The target was a bacterial carboxypeptidase regulatory-like domain-containing protein.

Target sequence: MSRTFHCKRTPPTATCGVPLSRAFLYITLAFVTGCTGNDYPNITYPVSGRVQTSDGKPAAFVRVTLHSSKLVSEGDPFRPSAMTDDDGVFQLTTYETHDGAPAGSYAVTFRWAKPQKTLFDPIPKDKLRNRFALPTDTSLRCEITEAETQNIGIFKIDTKKLTIERVQP

Starting minibinder sequence: QDLLEEFYKHLDKDVYYDNDYDIVYLTFEDENGKRKEIIIPKDSEEYKKLLRATYKVLLRKKKKQ

This is the structural model for those sequences.
């Protein structure tokens, strides 16, 4: 008795697991079945967290970014990131909205500046004076596991001391 | 693809640019009020197209002043 064949068909969305411009050109002659859609290089696991000032108030418009040496060495241009909302909450995006991050160890960077209305205005100053903007300038790290959901805690920013501390949930 | 085309329909409305060192994040709200975000590497052809399109919008707004 054969099992019913179950073809993994994903409707084409507009995304591939490989950047479309670099890989797609070599496949134009062959008809592709089913694998050109959501075939991203890495499995992601949903990740959330919060950013507050040291007095417990939410910090909105903080760009939180995860940096991994593995991703850099592989030449993959992705990096998990999110901007905090009015409640200081973030949900990481890597490939698709709120899909999280690949499992692994990451340096965490922070940039606190309101988004611009035009690309031609001066870039707003980072309220953190760029002290946490690069992965080489931060001691903050997190580990992402293969969990269905995970919270990486609360990051408390002291704007006077220019410090960021991670408080685990 | 379709998300970037949808973004371009909102260029003269409530769109926002989070301009980072090597990436720009584009944000807008769709017709249902849901926030969408697109990541554009600054070394991409999409970024060059974005700069041209946003400059044209800027010029149109200056003419109406």
């Amino acid at each position: 008795m054969s099992r019913t064949f179950h073809c993994k068909r994903t409707p084409p969305t507009a995304t591939c697991g490989v950047p479309l411009s670099r890989a797609f050109l070599y496949i134009t002659l062959a008809f592709v079945t089913g694998c050109t859609g959501n075939d991203y290089p890495n499995i992601t696991y949903p990740v959330s967290g919060r950013v507050q000032t040291s007095d417990g108030k939410p910090a909105a418009f903080v760009r939180v970014t995860l940096h991994s040496s593995k991703l850099v060495s592989e030449g993959d241009p992705f990096r998990p990131s999110a901007m905090t909302d009015d409640d200081g909450v973030f949900q990481l995006t890597t490939y698709e909205t709120h899909d999280g991050a690949p499992a692994g160890s990451y340096a965490v960077t922070f940039r606190w500046a309101k988004p611009q209305k035009t690309l031609f205005d001066p870039i707003p100053k980072d309220k953190l004076r760029n002290r946490f903007a690069l992965p080489t300038d931060t001691s903050l790290r997190c580990e992402i596991t293969e969990a269905e959901t995970q919270n990486i805690g609360i990051f408390k920013i002291d704007t006077k001391k220019l410090t960021i501390e991670r408080v685990q949930p | 693809q379709d998300l970037l085309e949808e973004f371009y329909k909102h260029l003269d409305k409530d769109v926002y640019y989070d301009n980072d060192y090597d990436i720009v994040y584009l944000t807008f709200e769709d017709e249902n009020g849901k926030r969408k975000e697109i990541i554009i590497p600054k070394d991409s052809e999409e970024y060059k197209k974005l700069l041209r399109a946003t400059y044209k919008v800027l010029l149109r707004k200056k003419k109406k002043q």

All structures and binding effects described here were predicted by computation, and none was measured.

The first mutant put phenylalanine in place of the binder's Asn19 and arginine in place of Glu37. Predicted binding was greatly reduced, and the starting design remained the current lead. Glu37, on the binder's third strand, had formed a salt bridge with target Arg63, while Asn19 had only grazed the target. The mutant could not be placed reliably, but an arginine facing Arg63 would plausibly turn attraction into repulsion.

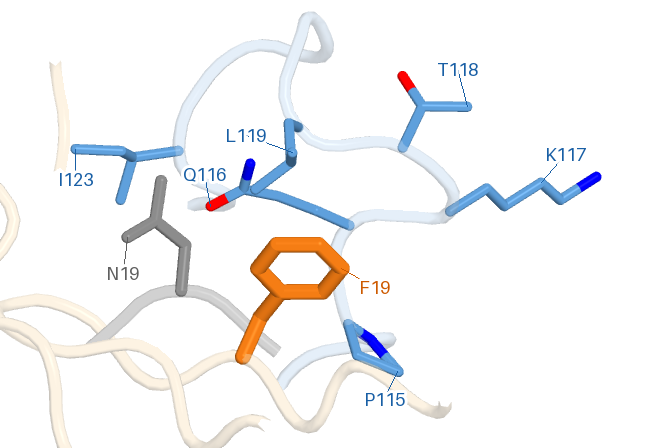
Phenylalanine in place of binder Asn19, with the old side chain gray, the new one orange and target residues, including Gln116, Leu119 and Ile123, blue. Here and below, any dashes link polar atoms that lie close in one sampled model; the description keeps to bonds found in a majority of the models.

Leucine in place of the binder's Glu37, with glutamate in place of Leu51, was computed to be unfavorable. Leu37 rested against target Ser81 and Ala82 but could not replace the salt bridge to Arg63. Position 51, on the second helix, moved from target Leu119 to Phe120 as the binder shifted. Losing the charge pair and setting a carboxylate against a hydrophobic patch may both have contributed.

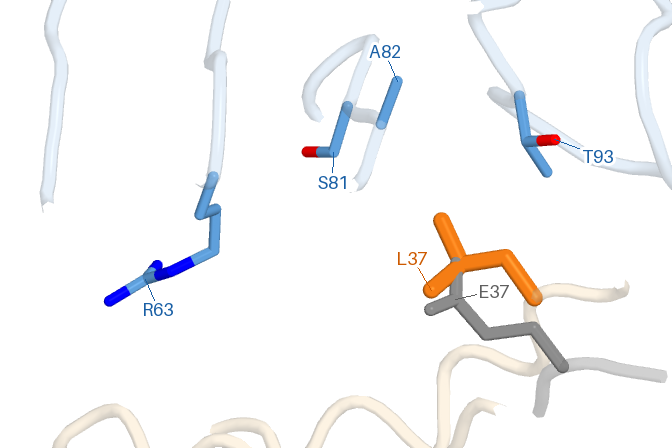
Leucine in place of binder Glu37, with target Arg63, Ser81, Ala82 and Thr93.

A binder with asparagine in place of Asp22, glutamate in place of Arg35 and arginine in place of Leu51 showed essentially unchanged predicted binding and was not kept. The loop's salt bridge from Asp22 to target Arg79 disappeared, and Glu35 made no lasting contact. Position 51 again traded target Leu119 for Phe120, while binder Asn19 and Tyr47 picked up Leu119, perhaps offsetting the losses.

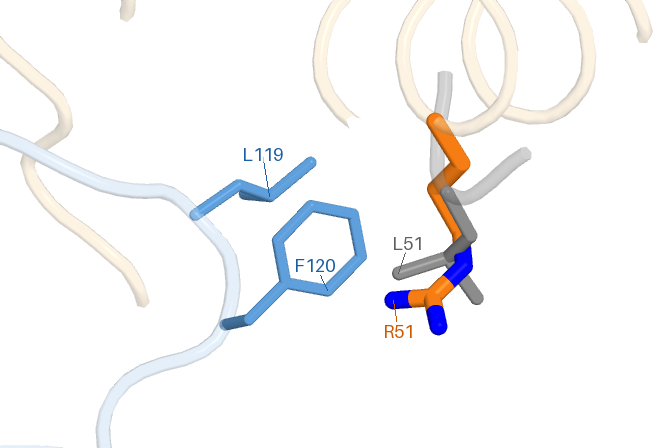
Arginine in place of binder Leu51, with target Leu119 and Phe120.

Arginine in place of the binder's Lys36, with proline in place of Ile39, was predicted to be beneficial, and this mutant became the current lead. On the third strand, Ile39 had only brushed target Thr94, whereas Pro39 nestled against Phe78, Thr93 and Tyr95. The binder shifted, its Asp20 pairing with target Arg79, its Glu37 backbone hydrogen bonding to Thr97 and its Pro41 meeting Pro77. Proline rings sit well against aromatic side chains, and Arg36 hardly reached the target, so Pro39 seemed the likelier contributor, though neither swap was tested alone.

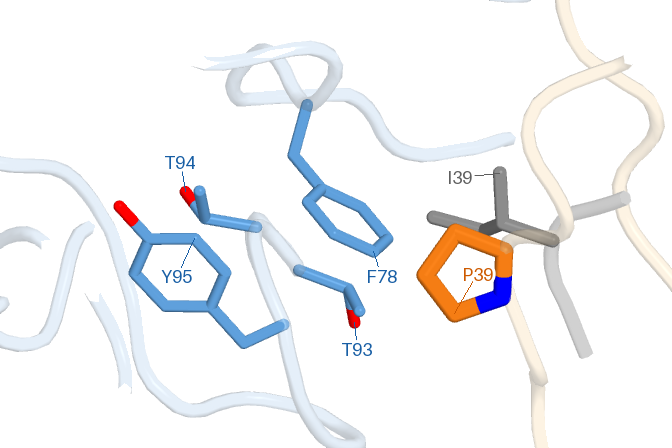
Proline in place of binder Ile39, with target Phe78, Thr93, Thr94 and Tyr95.

The next mutant carried isoleucine in place of the binder's Leu3, asparagine in place of Asp20 and tyrosine in place of Arg36. Predicted binding was reduced. In a shifted pose, position 20 exchanged its salt bridge with target Arg79 for contact with Arg63 and hydrogen bonds to Thr65 and Ser81. Tyr36 leaned on target Thr97, and position 3 stayed peripheral. A neutral amide may have suited this arginine-rich surface less well than a carboxylate.

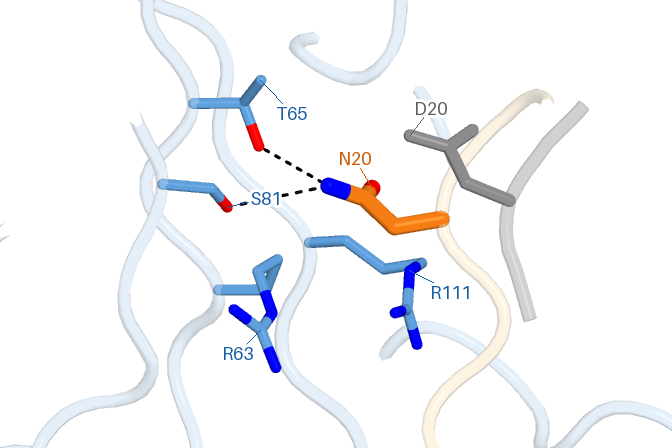
Asparagine in place of binder Asp20, with target Arg63, Thr65, Ser81 and Arg111 and the old binder overlaid on the new pose.

Lysine in place of the binder's Tyr16, with glutamate in place of Arg35, was predicted to be neutral, leaving the current lead as it was. Tyr16, on the first strand, had lain against target Pro115 and Lys117, and lysine retained only Pro115. Position 35 lost a faint contact with target Thr97. The binder resettled, giving up the Asp20 salt bridge to target Arg79 but gaining contacts with Arg111 and Leu134 that may have compensated.

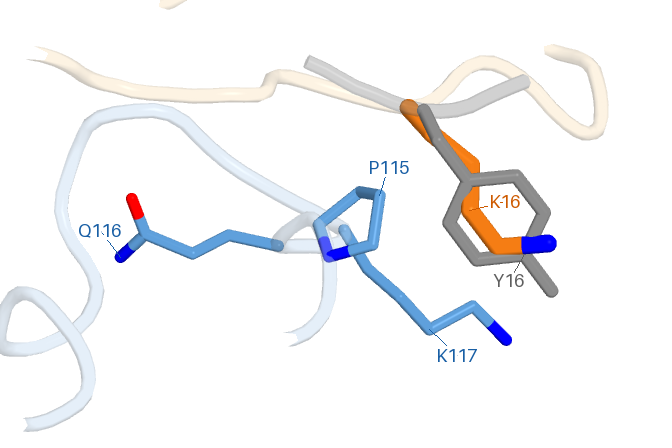
Lysine in place of binder Tyr16, with target Pro115, Gln116 and Lys117.

With threonine in place of Ile23 and glutamine in place of Tyr25, both on the binder's second strand, predicted binding was about unchanged, and neither swap was kept. Thr23 settled against target Phe78, which isoleucine had only skimmed. Gln25 preserved the tyrosine's contact with target Arg63 but not with Ser81, suggesting that an aromatic ring was dispensable there.

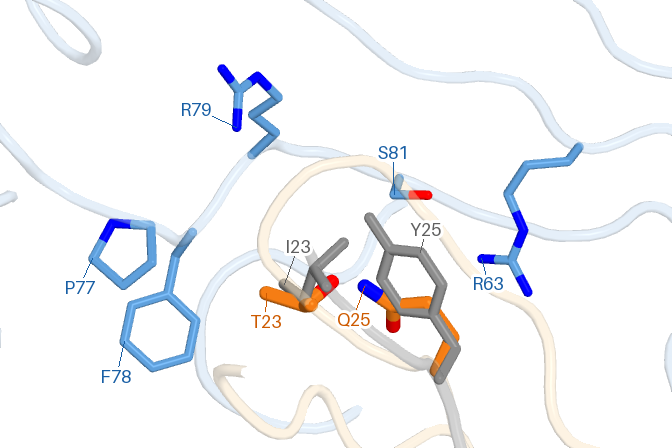
Glutamine in place of binder Tyr25 and threonine in place of Ile23, with target Arg63, Phe78 and Ser81.

Aspartate in place of the binder's Val15, serine in place of Tyr17 and tyrosine in place of Arg36 were together computed to be strongly unfavorable. No dependable complex emerged. In the current lead, Tyr17 had paired backbone to backbone with target Gln116 and lain along Lys117, Thr118 and Leu119. A small serine there, with a new charge in the preceding loop, may have loosened that pairing.

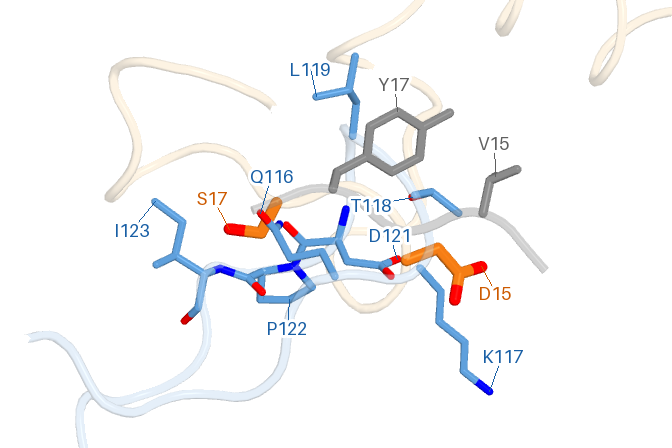
Serine in place of binder Tyr17 and aspartate in place of Val15, overlaid on the earlier pose, with target Gln116 through Leu119.

Another mutant had tyrosine in place of the binder's Gln1, glycine in place of Arg36 and phenylalanine in place of Pro41. It was predicted to be deleterious. Positions 1 and 36 had little contact before or after. Pro41 had sat against target Pro77 and Phe78, whereas Phe41 met Pro77 and Arg79. As the binder moved, its Pro39 left target Phe78 and Thr93, and its Asp20 lost the salt bridge to Arg79. The bulky ring or the flexible glycine may have unseated the third strand.

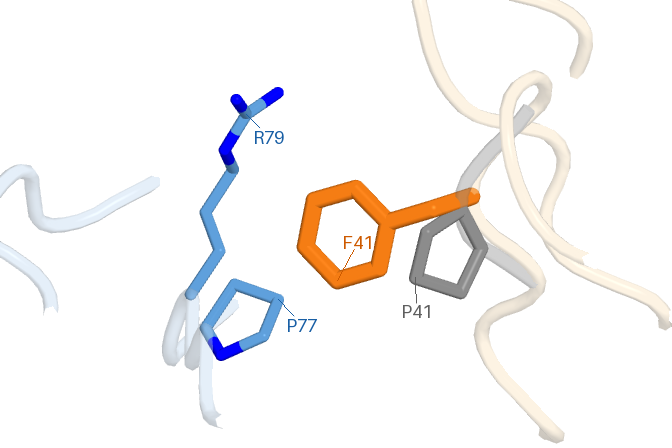
Phenylalanine in place of binder Pro41, with target Pro77 and Arg79 and the old binder overlaid on the new pose.

With asparagine in place of the binder's Gln1, glutamate in place of Val15 and valine in place of Thr54, predicted binding was sharply reduced. The mutant had no trustworthy placement, and the replaced residues had made only glancing contacts, which did not explain the result. It did share an acidic residue at position 15 with an earlier mutant that fared similarly.

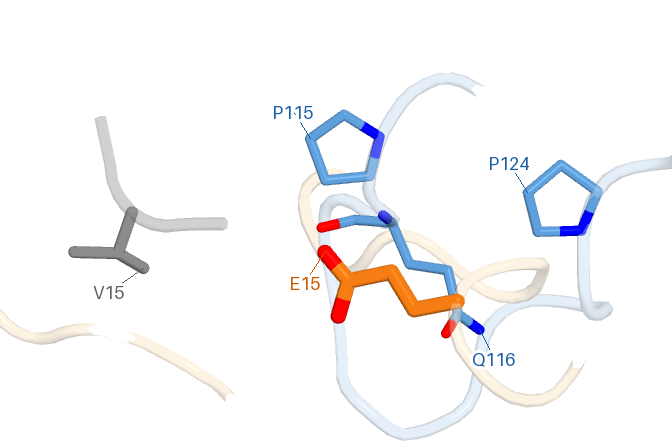
Glutamate in place of binder Val15, overlaid on the earlier pose, with target Pro115, Gln116 and Pro124.

Proline in place of the binder's Tyr25, with asparagine in place of Glu37, was predicted to be highly deleterious. Tyr25 had contacted target Arg63 and Ser81, and Glu37 had paired with that same arginine. The new complex was too uncertain to interpret, but either swap offered a possible cause: asparagine lacks the charge, and proline lacks the backbone hydrogen that helps hold strands together.

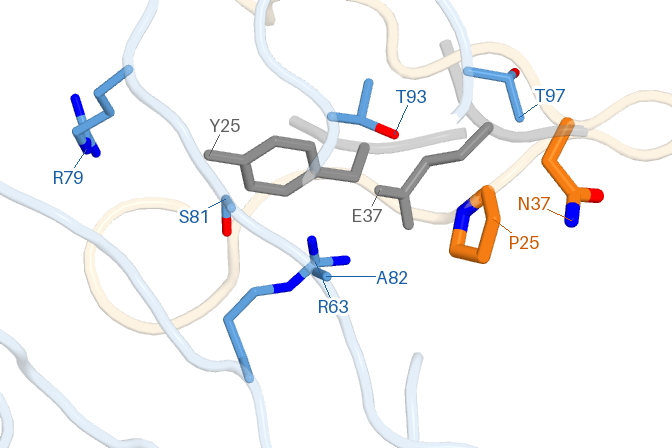
Proline in place of binder Tyr25 and asparagine in place of Glu37, overlaid on the earlier pose, with target Arg63, Ser81 and Thr97.

Glutamate in place of the binder's Asp18, aspartate in place of Glu37 and valine in place of Pro39 were computed to be very unfavorable as a set. Glu18 kept the salt bridge to target Arg63 but lost the one to Arg111. The shorter Asp37 no longer paired with target Arg63 or hydrogen bonded to Thr97, and Val39 held Phe78 without Thr93 or Tyr95. Since every charge was conserved, side-chain reach and shape apparently mattered.

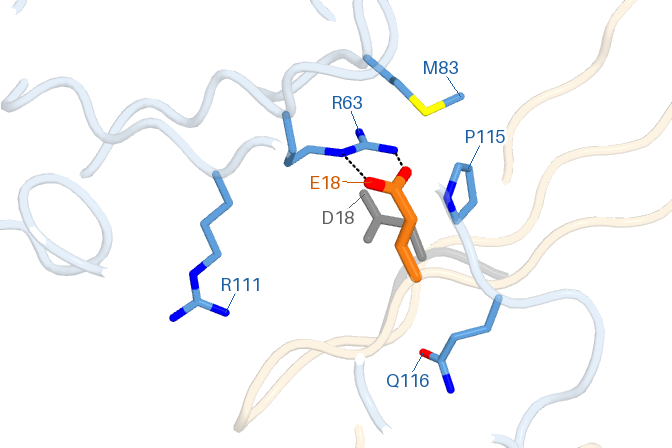
Glutamate in place of binder Asp18, with target Arg63, Met83, Arg111 and Pro115.

Tryptophan in place of the binder's Tyr25, with asparagine in place of Arg36, left predicted binding roughly unchanged and was not carried forward. Trp25 retained target Arg63 and Ser81 and extended to Thr93, while position 36 stayed at the fringe. Binder Arg35 and Glu37 also gained hydrogen bonds to the target backbone, but the added contacts brought no evident advantage.

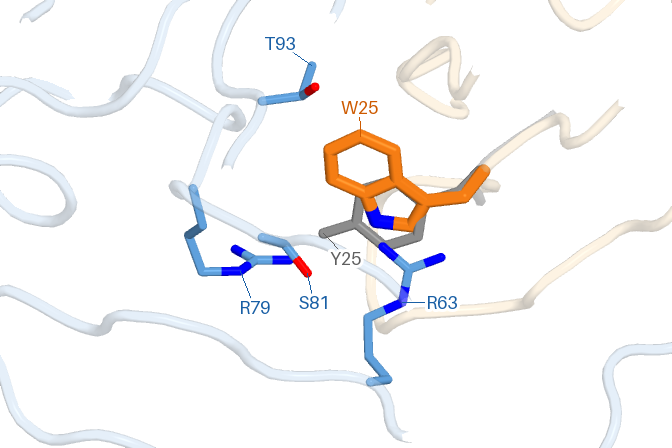
Tryptophan in place of binder Tyr25, with target Arg63, Arg79, Ser81 and Thr93.

A binder with lysine in place of Arg35, asparagine in place of Glu37 and histidine in place of Tyr55 had greatly reduced predicted binding. Its position on the target was unresolved. Arg35 and Tyr55 had been marginal contacts in the current lead, so the loss of Glu37's salt bridge to target Arg63 was again the simplest inference.

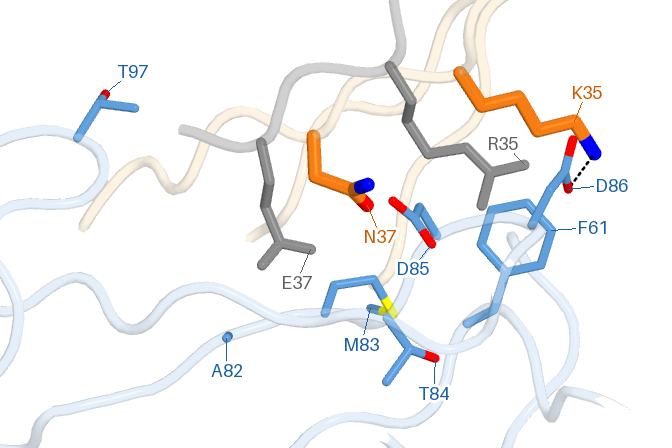
Asparagine in place of binder Glu37 and lysine in place of Arg35, with target Met83, Asp85 and Thr97.

Threonine in place of the binder's Leu3, arginine in place of Tyr17 and asparagine in place of Asp18 were together predicted to be strongly deleterious. No credible binding arrangement was found. Asp18 had formed salt bridges with target Arg63 and Arg111, and Tyr17 had lain beside Lys117. Removing an acid while adding a positive charge may have set the first strand against this basic surface.

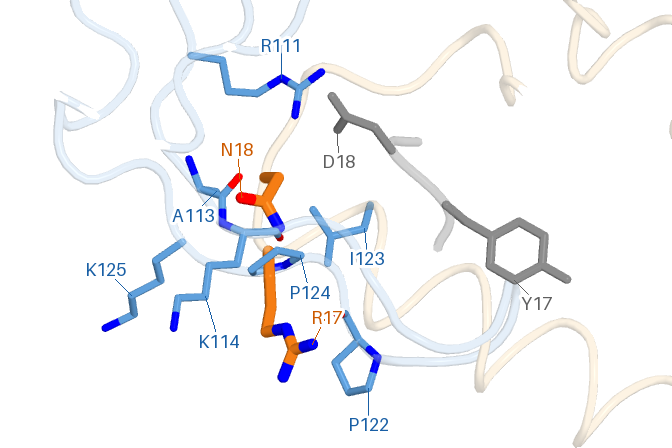
Arginine in place of binder Tyr17 and asparagine in place of Asp18, overlaid on the earlier pose, with target Arg111, Lys114 and Ile123.

Threonine in place of the binder's Tyr17, tyrosine in place of Asp18 and tyrosine in place of Val57 were together computed to be favorable, and this mutant became the current lead. Thr17 kept the backbone pairing with target Gln116 and the contacts with Thr118 and Leu119, and added a hydrogen bond to the Lys117 backbone. Tyr18 gave up the salt bridges but lay against target Arg63 and hydrogen bonded to Arg111. Tyr57 only brushed target Lys117, which binder Leu11 and Val15 now engaged. Threonine's preference for strands and tyrosine's ability to stack on arginine may have helped, although no swap was isolated.

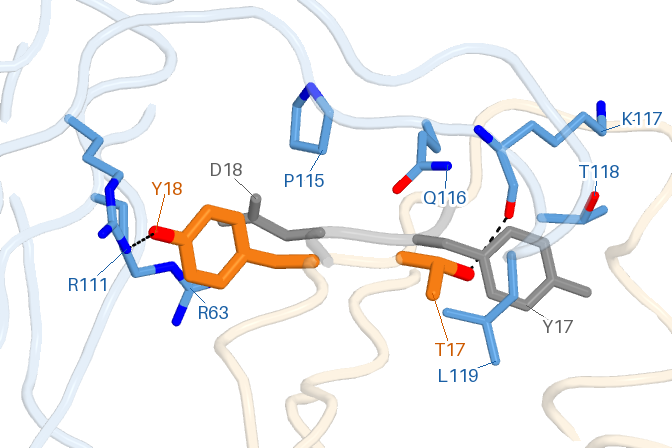
Threonine in place of binder Tyr17 and tyrosine in place of Asp18, with target Arg63, Arg111, Gln116 and Lys117.

With methionine in place of the binder's Asn19 and lysine in place of Arg35, predicted binding was greatly reduced. Met19 contacted target Leu119, as asparagine had. In the current lead, Arg35 had hydrogen bonded to the backbone of target Met83 and rested on Asp85, whereas Lys35 scarcely reached the surface. Binder Asp20 also lost its salt bridge to target Arg111. Lysine may have been a poor substitute for arginine's broad hydrogen-bonding group, or methionine may have disturbed the first strand.

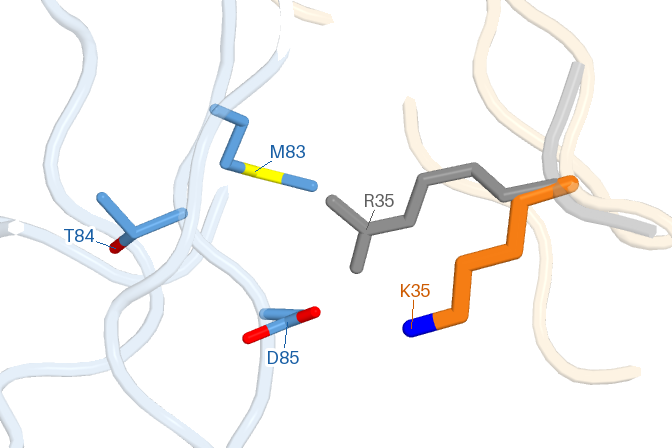
Lysine in place of binder Arg35, with target Met83, Thr84 and Asp85.

The best design overall carried threonine in place of Tyr17, tyrosine in place of Asp18, arginine in place of Lys36, proline in place of Ile39 and tyrosine in place of Val57. Its predicted binding was greatly improved over the start, and its interface was modelled with confidence.

Final sequence: QDLLEEFYKHLDKDVYTYNDYDIVYLTFEDENGKRREIPIPKDSEEYKKLLRATYKYLLRKKKKQ

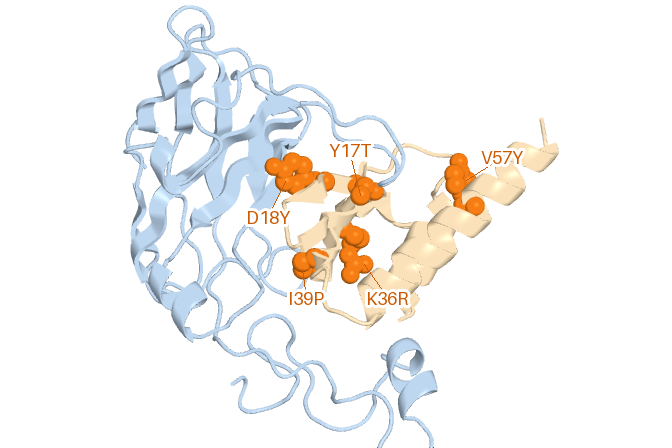
The whole final complex, with the target pale blue, the binder pale orange and side chains that differ from the start as orange spheres.

The predictions favored a binder that engaged the target's Arg63, Arg79 and Arg111 with well-placed acids and tyrosines. Glutamate at binder position 37 gave the most consistent signal, since every mutant replacing it fared worse, though always alongside other swaps. Aspartate appeared useful at 20, while 18 could be aspartate or tyrosine, and 25 tolerated tyrosine, tryptophan or glutamine.

They also favored a first strand paired with target Gln116, with threonine or tyrosine at binder position 17, and a second helix covering target Leu119 and Phe120. Prolines at binder positions 39 and 41 suited the patch around target Pro77, Phe78 and Tyr95, and arginine at 35 seemed worth keeping once it reached target Met83 and Asp85. On the evidence of combined swaps, the binder changes to avoid were acids at 15, serine or arginine at 17, glutamate or asparagine at 18, large hydrophobic residues at 19, proline at 25, phenylalanine at 41 and any shortening, neutralizing or charge reversal of Glu37.